User: My target is a GNAT family N-acetyltransferase from Gammaproteobacteria: MQPIYLRQLRRQDKASVMLLLQDPAVMRFLGPGRALSDEQAQQWFDEALRAQSRWVIAACEQDELLGFCGVKEMDGVFDFGYFLRSCYWGQGIATQACRLALQKIQHRGDLHALRVFIADDNLASQGVAKKLGWKKLAAGQHNGINGHYYRIVPIQSAT

The starting binder is a nanobody: QLQLVESGGGLVQAGGSLRLSCTASGRTYGMGWFRQGPGKEREFVARIDSFSGKTYYADSVKGRFTISRDNAKNTLYLQMNSLKSEDTAVYYCAAITDILDIIMYKFDSWGKGTRVTVSS

The two are predicted to dock like this:
Amino acid sequence: MQPIYLRQLRRQDKASVMLLLQDPAVMRFLGPGRALSDEQAQQWFDEALRAQSRWVIAACEQDELLGFCGVKEMDGVFDFGYFLRSCYWGQGIATQACRLALQKIQHRGDLHALRVFIADDNLASQGVAKKLGWKKLAAGQHNGINGHYYRIVPIQSAT
Amino acid sequence: QLQLVESGGGLVQAGGSLRLSCTASGRTYGMGWFRQGPGKEREFVARIDSFSGKTYYADSVKGRFTISRDNAKNTLYLQMNSLKSEDTAVYYCAAITDILDIIMYKFDSWGKGTRVTVSS
């Protein structure tokens, strides 16, 4: 597994962000369910650069953007999420990035209060939640979408 | 910043009807209605997808409320029929302005609300 770290989005990340948002495999489960146009992806990048809502997952060696991870605050509700360029799937990168993100946020507040909604048809995100030991709660709905809330479990510092 | 302005709230007797409107100041990728009753948490009422026009309703209002949108006027509507006392709430217009938030309907912009009171 290549070493990764979390950082803020930069202007030089634009090409990698375009590749991410214009990848049909990634976008099948994100946004409008299809790859974004150049204009849509550019507009999203400009807003993300301003907002810095989530961290960039970056490769240590070349500082390449691999994806995004972390929390986005939406009117008093925290939305923990991640998405990764498809060429980096299946390498444990998503799970490691989520661990790094949780380490950052568990020092800011009570992680036990955080809930993450995962739709029933999002098997990949359910798999990451399982690897992280998150607790699956009762079935529910989020804005009319069926799924389950998960309780985020603090990262153990035991080695 | 996107502005959302609700109107059409008021006092109505049980069994009556009201139509709420919400005008958006800019582009949205989805819109919806939420409500907050006295002493309750804000709850989902209905949503409409800006691209497909597909609608979804909370079980408590299904069959009684109809959401619709006039794209030319950039206006969202909620037709509320067969109103009950439990429909008493402040109703909030909400919108999705982040294109990545469409499929999970992650609303990021909110109006100030319009009060609906249903008397028995």
């Amino acid at each position: 597994m290549q070493p990764i770290y979390l950082r803020q989005l930069r202007r030089q990340d634009k090409a990698s962000v375009m590749l991410l948002l214009q990848d049909p495999a990634v976008m099948r489960f994100l946004g409008p369910g299809r790859a974004l146009s150049d204009e849509q992806a550019q507009q999203w990048f400009d807003e993300a650069l301003r907002a810095q809502s989530r961290w960039v997952i970056a490769a240590c060696e070349q500082d390449e953007l691999l994806g995004f991870c972390g929390v986005k605050e939406m009117d008093g509700v925290f939305d923990f999420g991640y998405f990764l360029r498809s060429c980096y799937w299946g390498q444990g990168i998503a799970t490691q990035a989520c661990r790094l993100a949780l380490q950052k946020i568990q020092h800011r507040g009570d992680l036990h209060a955080l809930r993450v909604f995962i739709a029933d048809d999002n098997l990949a995100s359910q798999g990451v939640a399982k690897k992280l030991g998150w607790k699956k709660l009762a079935a529910g709905q989020h804005n009319g979408i069926n799924g389950h809330y998960y309780r985020i479990v603090p990262i153990q510092s035991a080695t | 910043q996107l502005q959302l302005v609700e109107s059409g709230g008021g006092l109505v007797q049980a069994g009556g009807s009201l139509r709420l409107s919400c005008t958006a100041s800019g582009r949205t990728y989805g819109m919806g209605w939420f409500r907050q009753g006295p002493g309750k948490e804000r709850e989902f009422v209905a949503r409409i997808d800006s691209f497909s026009g597909k609608t979804y309703y909370a079980d408590s209002v299904k069959g009684r409320f109809t959401i619709s949108r006039d794209n030319a006027k950039n206006t969202l509507y909620l037709q509320m029929n067969s109103l009950k006392s439990e429909d008493t709430a402040v109703y909030y217009c909400a919108a999705i302005t982040d294109i990545l938030d469409i499929i999970m309907y992650k609303f990021d912009s909110w109006g100030k609300g319009t009060r609906v009171t249903v008397s028995s």

How does it sit on the target?

Expert: Mainly through its third binding loop. With each chain numbered sequentially, not by an antibody scheme, binder D98 and D101 form salt bridges with target K72, and binder K106 with target D79. Binder L100 rests against target L21, L30, W44 and F83, while several binder side chains surround target N143. All structures and outcomes here are computed predictions, untested by experiment.

User: What does Y105V do in the first trial?

Expert: It ranks better and becomes the current lead. Valine keeps tyrosine's contact with target I145 and backbone hydrogen bond to N143, adding packing against N143 and a backbone bond to H142. The smaller side chain may let the loop settle closer.

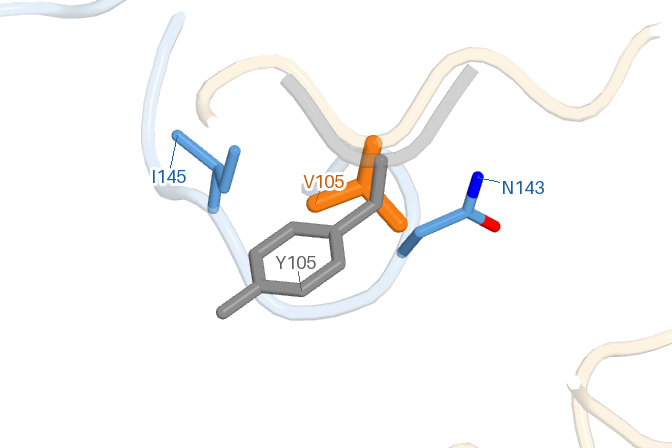
Y105V beside target N143 and I145, with the old side chain gray, the new one orange and target residues blue. Each close-up shows one of several predicted models, with close polar atoms joined by dashes; the text follows the consensus of the predictions, so the two can differ.

User: What about R47S+L100H?

Expert: Computed binding goes up, so both carry forward. The pose shifts, with binder S47 hydrogen-bonding to target N143, whose backbone the arginine bonded. Binder position 100 leaves target L21, M27, L30 and F83 for E47, A48 and K72, staying against W44 and bonding to A48's backbone. This trial alone cannot divide the credit.

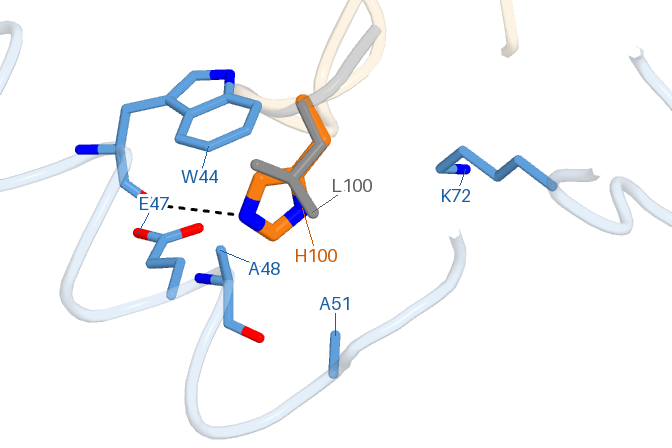
L100H, with the old binder overlaid on the new pose, near target W44, E47, A48 and K72.

User: And H100L, keeping S47?

Expert: That ranks far worse. Histidine's packing and bond to target A48 give way to no dependable pose. Alongside binder S47, its polar ring appears important.

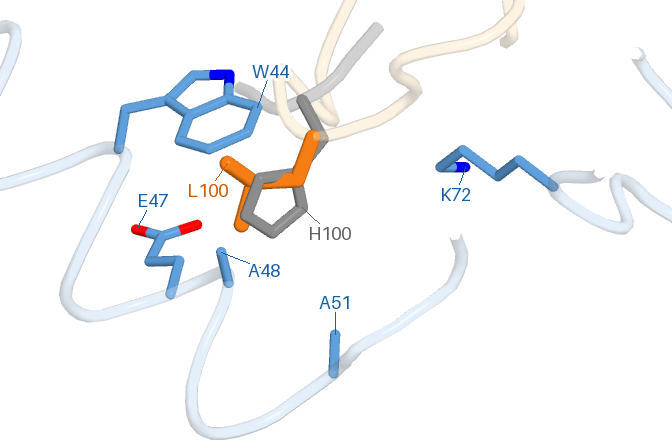
H100L, overlaid on the earlier pose, near target W44, E47 and A48.

User: How does I103V fare?

Expert: Computed binding drops sharply. Isoleucine lies against target L30, W44 and F83, with a backbone bond to G31, whereas the valine variant cannot be reliably placed. Losing just one carbon may underfill this hydrophobic patch.

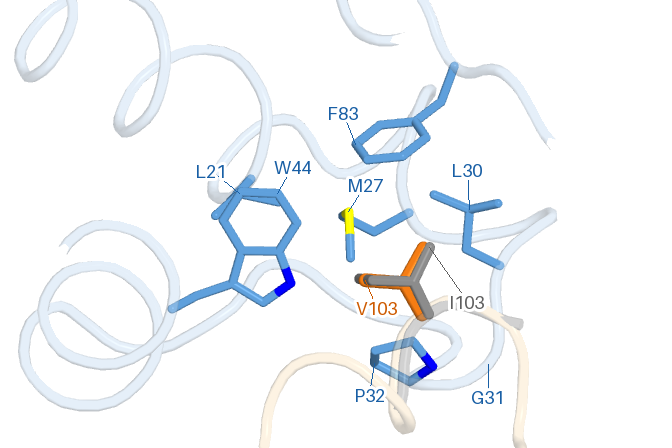
I103V among target L30, G31, W44 and F83.

User: What happens with Y56A?

Expert: It ranks much worse. This tyrosine, around the binder's second loop, bonds to target G31's backbone and touches N143 and I145. Alanine only grazes N143, and binder S47 and D59 lose hydrogen bonds too, suggesting that the ring supports neighboring contacts.

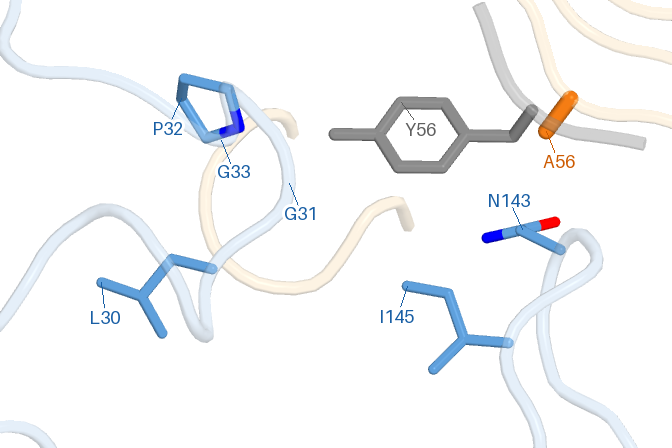
Y56A near target G31, N143 and I145.

User: And Y56L+H100W?

Expert: The pair ranks far below the current lead. In a shifted pose, binder L56 has no stable contact to replace tyrosine's, and W100 trades target E47, A48 and K72 for R54, F68, G81 and F83. New salt bridges elsewhere apparently cannot compensate, and either mutation could be responsible.

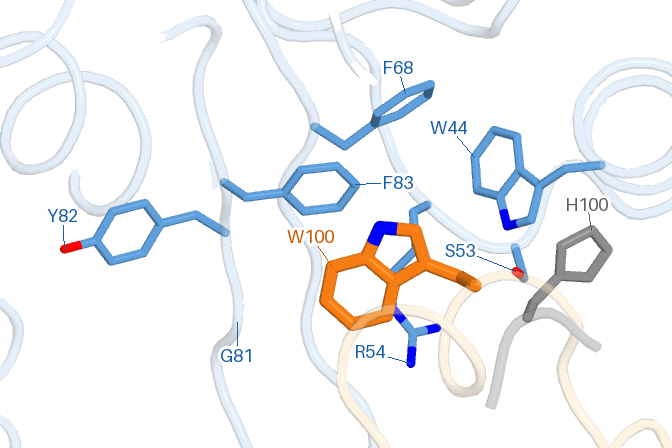
H100W near target W44, R54, F68 and F83.

User: What does D98S do?

Expert: Computed binding falls steeply, and the pose becomes uncertain. Neutral serine cannot reproduce aspartate's salt bridge with target K72, so the charge probably matters.

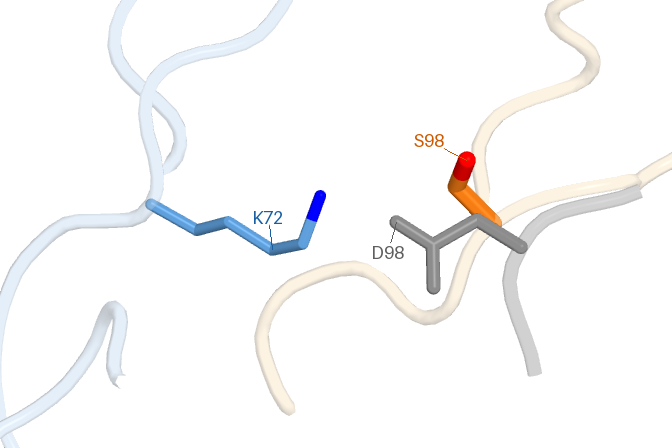
D98S, overlaid on the earlier pose, beside target K72.

User: How about M104F?

Expert: It ranks better and joins the current lead. Methionine packs against target G81; phenylalanine also reaches L30, R54, Y82 and F83, keeping the backbone bond to H142. The broad ring seems to fill this pocket more fully, outweighing a lost bond between binder D59 and target N146.

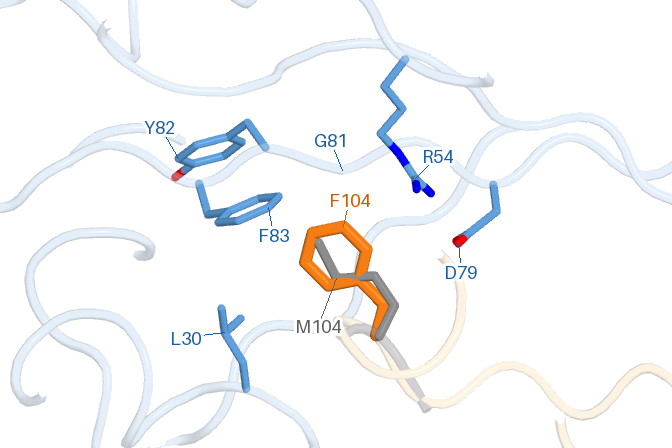
M104F among target L30, R54, G81, Y82 and F83.

User: And V105G?

Expert: Computed binding goes down. Glycine makes a backbone bond to target N143 but gives up valine's packing there, and binder S47 and Y56 also lose their N143 contacts. Since valine outranks tyrosine too, a compact side chain seems to suit this spot.

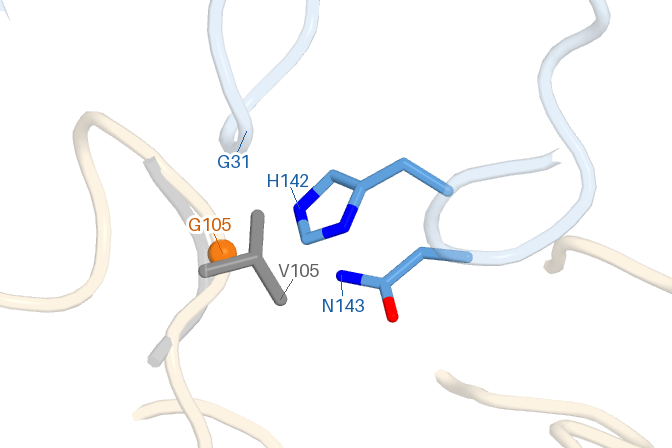
V105G near target G31, H142 and N143.

User: What comes of S52G+I103F?

Expert: It ranks far worse, with no trustworthy pose. In the current lead, binder S52 bonds to target P32's backbone and touches R34. Glycine removes that hydroxyl, while phenylalanine may crowd isoleucine's place against target L30, W44 and F83. Their effects cannot be separated.

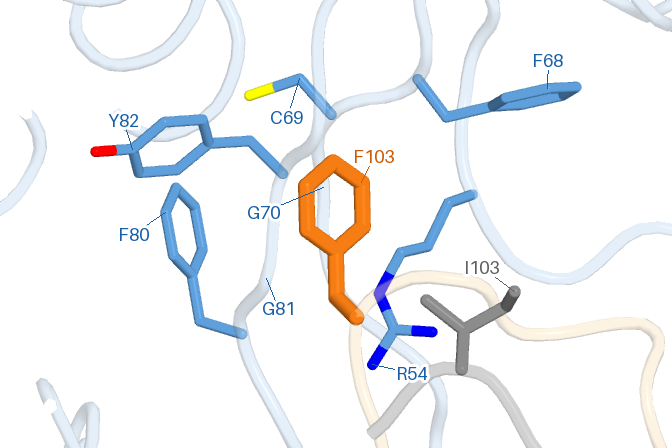
I103F, overlaid on the earlier pose, near target R54, F68 and Y82.

User: What about K106P?

Expert: Computed binding goes down a long way, leaving the placement unresolved. Lysine pairs with target D79 and lies along M74 and H142. Proline removes both charge and reach, and may also distort the loop.

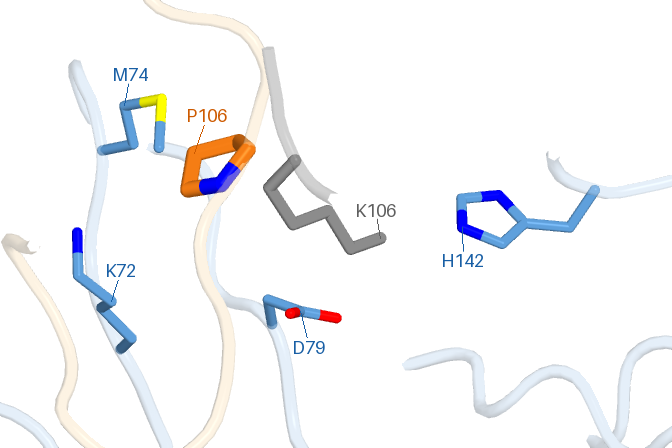
K106P, overlaid on the earlier pose, near target M74, D79 and H142.

User: And Y29R+S52Y?

Expert: Together they rank much worse. Binder Y29, in the first loop, hydrogen-bonds to target Q43, and binder S52 to target P32. The replacements may disrupt both bonds, but without a reliable pose the cause stays open.

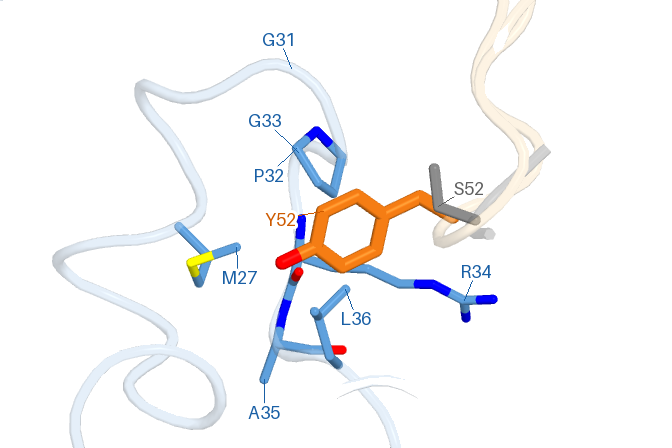
S52Y, overlaid on the earlier pose, near target P32, R34 and L36.

User: How does F104Y compare?

Expert: It ranks worse. Tyrosine gains a hydrogen bond to target Y82's backbone but loses phenylalanine's packing against Y82 and F83, while binder D49 and S52 lose contacts with target P32. Accommodating the hydroxyl may nudge the binder out of position.

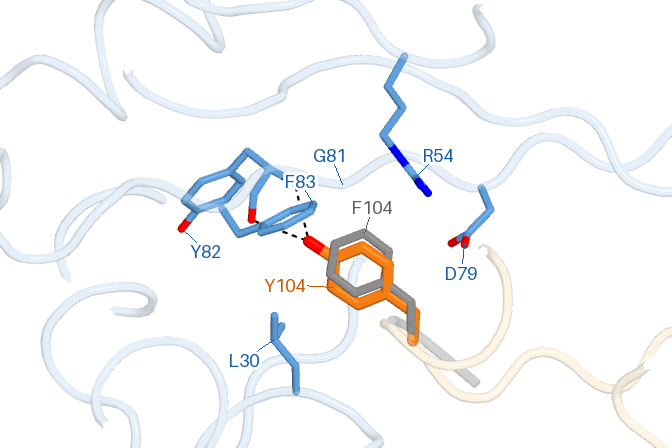
F104Y among target L30, R54, Y82 and F83.

User: What does I103A give?

Expert: A large fall in computed binding, and no clear pose. A methyl group probably cannot span target L30, W44 and F83 as isoleucine does, consistent with the valine result.

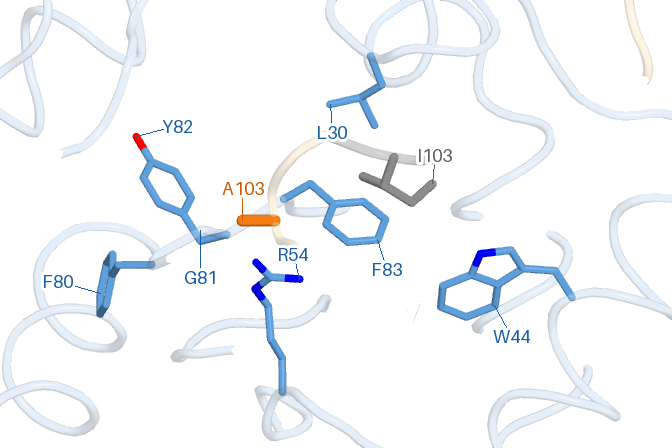
I103A, overlaid on the earlier pose, near target L30, W44 and F83.

User: And I103W?

Expert: This also ranks far worse, with no convincing placement. Tryptophan may be too bulky for the same patch. Smaller and larger replacements both lose, suggesting that isoleucine's shape matters beyond its hydrophobicity.

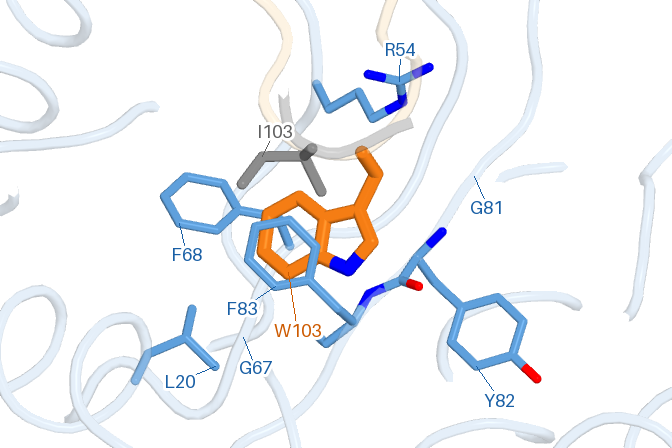
I103W, overlaid on the earlier pose, near target R54, F68 and F83.

User: What happens with Y56E+F107I?

Expert: Computed binding drops heavily, and no firm pose emerges. Glutamate puts a charge where tyrosine meets target G31, N143 and I145, whereas binder F107 only brushes target M74 and N143. Given Y56A, position 56 is the likelier cause, though this trial does not isolate it.

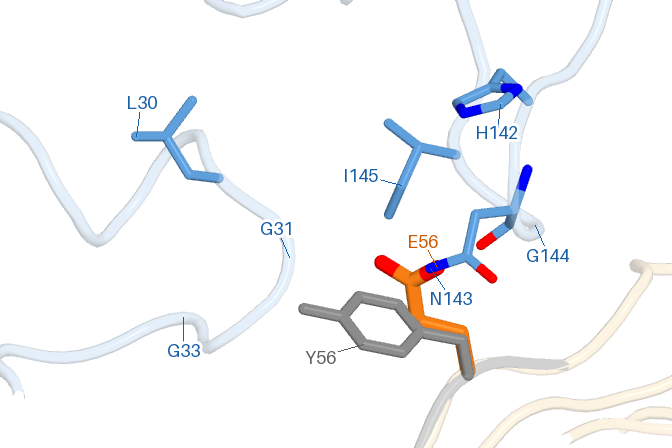
Y56E, overlaid on the earlier pose, near target G31, N143 and I145.

User: What about H100W alone?

Expert: It ranks far worse. Tryptophan keeps target W44 but abandons E47 and the A48 backbone bond for R54, F68, C69 and F83. Binder Y29, S47 and D49 lose existing contacts as others form, so the larger ring appears to rearrange the interface unfavorably.

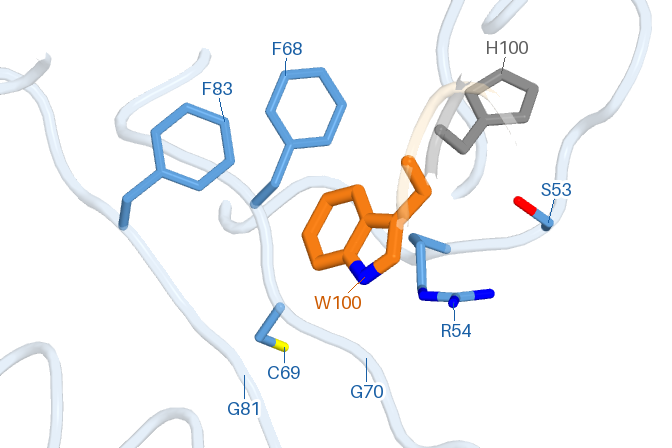
H100W near target R54, F68, C69 and F83.

User: And F104Q?

Expert: Computed binding is much lower. The backbone bond to target H142 survives, but the ring's packing against L30, R54, G81, Y82 and F83 disappears. Flexible, polar glutamine seems a poor match for this pocket.

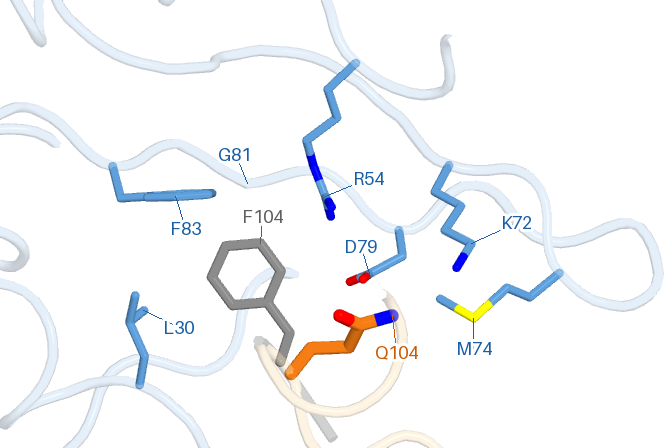
F104Q near target L30, R54, G81 and F83.

User: Which design ranks best overall?

Expert: The current lead, carrying R47S+L100H+M104F+Y105V, ranks far better than the start and has a confidently predicted interface. Its sequence is: QLQLVESGGGLVQAGGSLRLSCTASGRTYGMGWFRQGPGKEREFVASIDSFSGKTYYADSVKGRFTISRDNAKNTLYLQMNSLKSEDTAVYYCAAITDIHDIIFVKFDSWGKGTRVTVSS

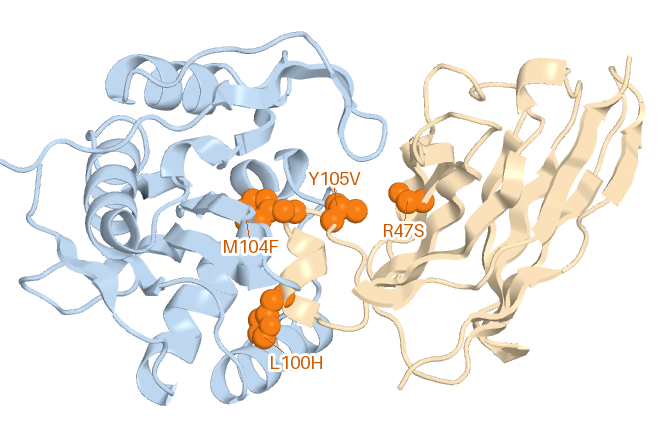
The whole final complex, with the target pale blue, the binder pale orange and side chains that differ from the start as orange spheres.

User: What does this target want from a binder?

Expert: The predictions favor a closely fitted hydrophobic center: binder I103 against target L30, W44 and F83, and binder F104 reaching target G81, Y82 and F83. Around it they favor complementary charges, with binder D98 facing target K72 and binder K106 facing target D79.

They also favor side chains that combine packing with a hydrogen bond to the target's backbone, namely binder H100 at target A48 and binder Y56 at target G31. Compact binder V105 suits target N143. Binder Y29, S47 and S52 add hydrogen bonds, though none is varied alone.

The changes to avoid in the binder, by these predictions, are resizing I103, adding polarity at 104, putting leucine or tryptophan at 100 in this design, stripping the side chain at 56 or 105, and removing the salt bridges at 98 or 106.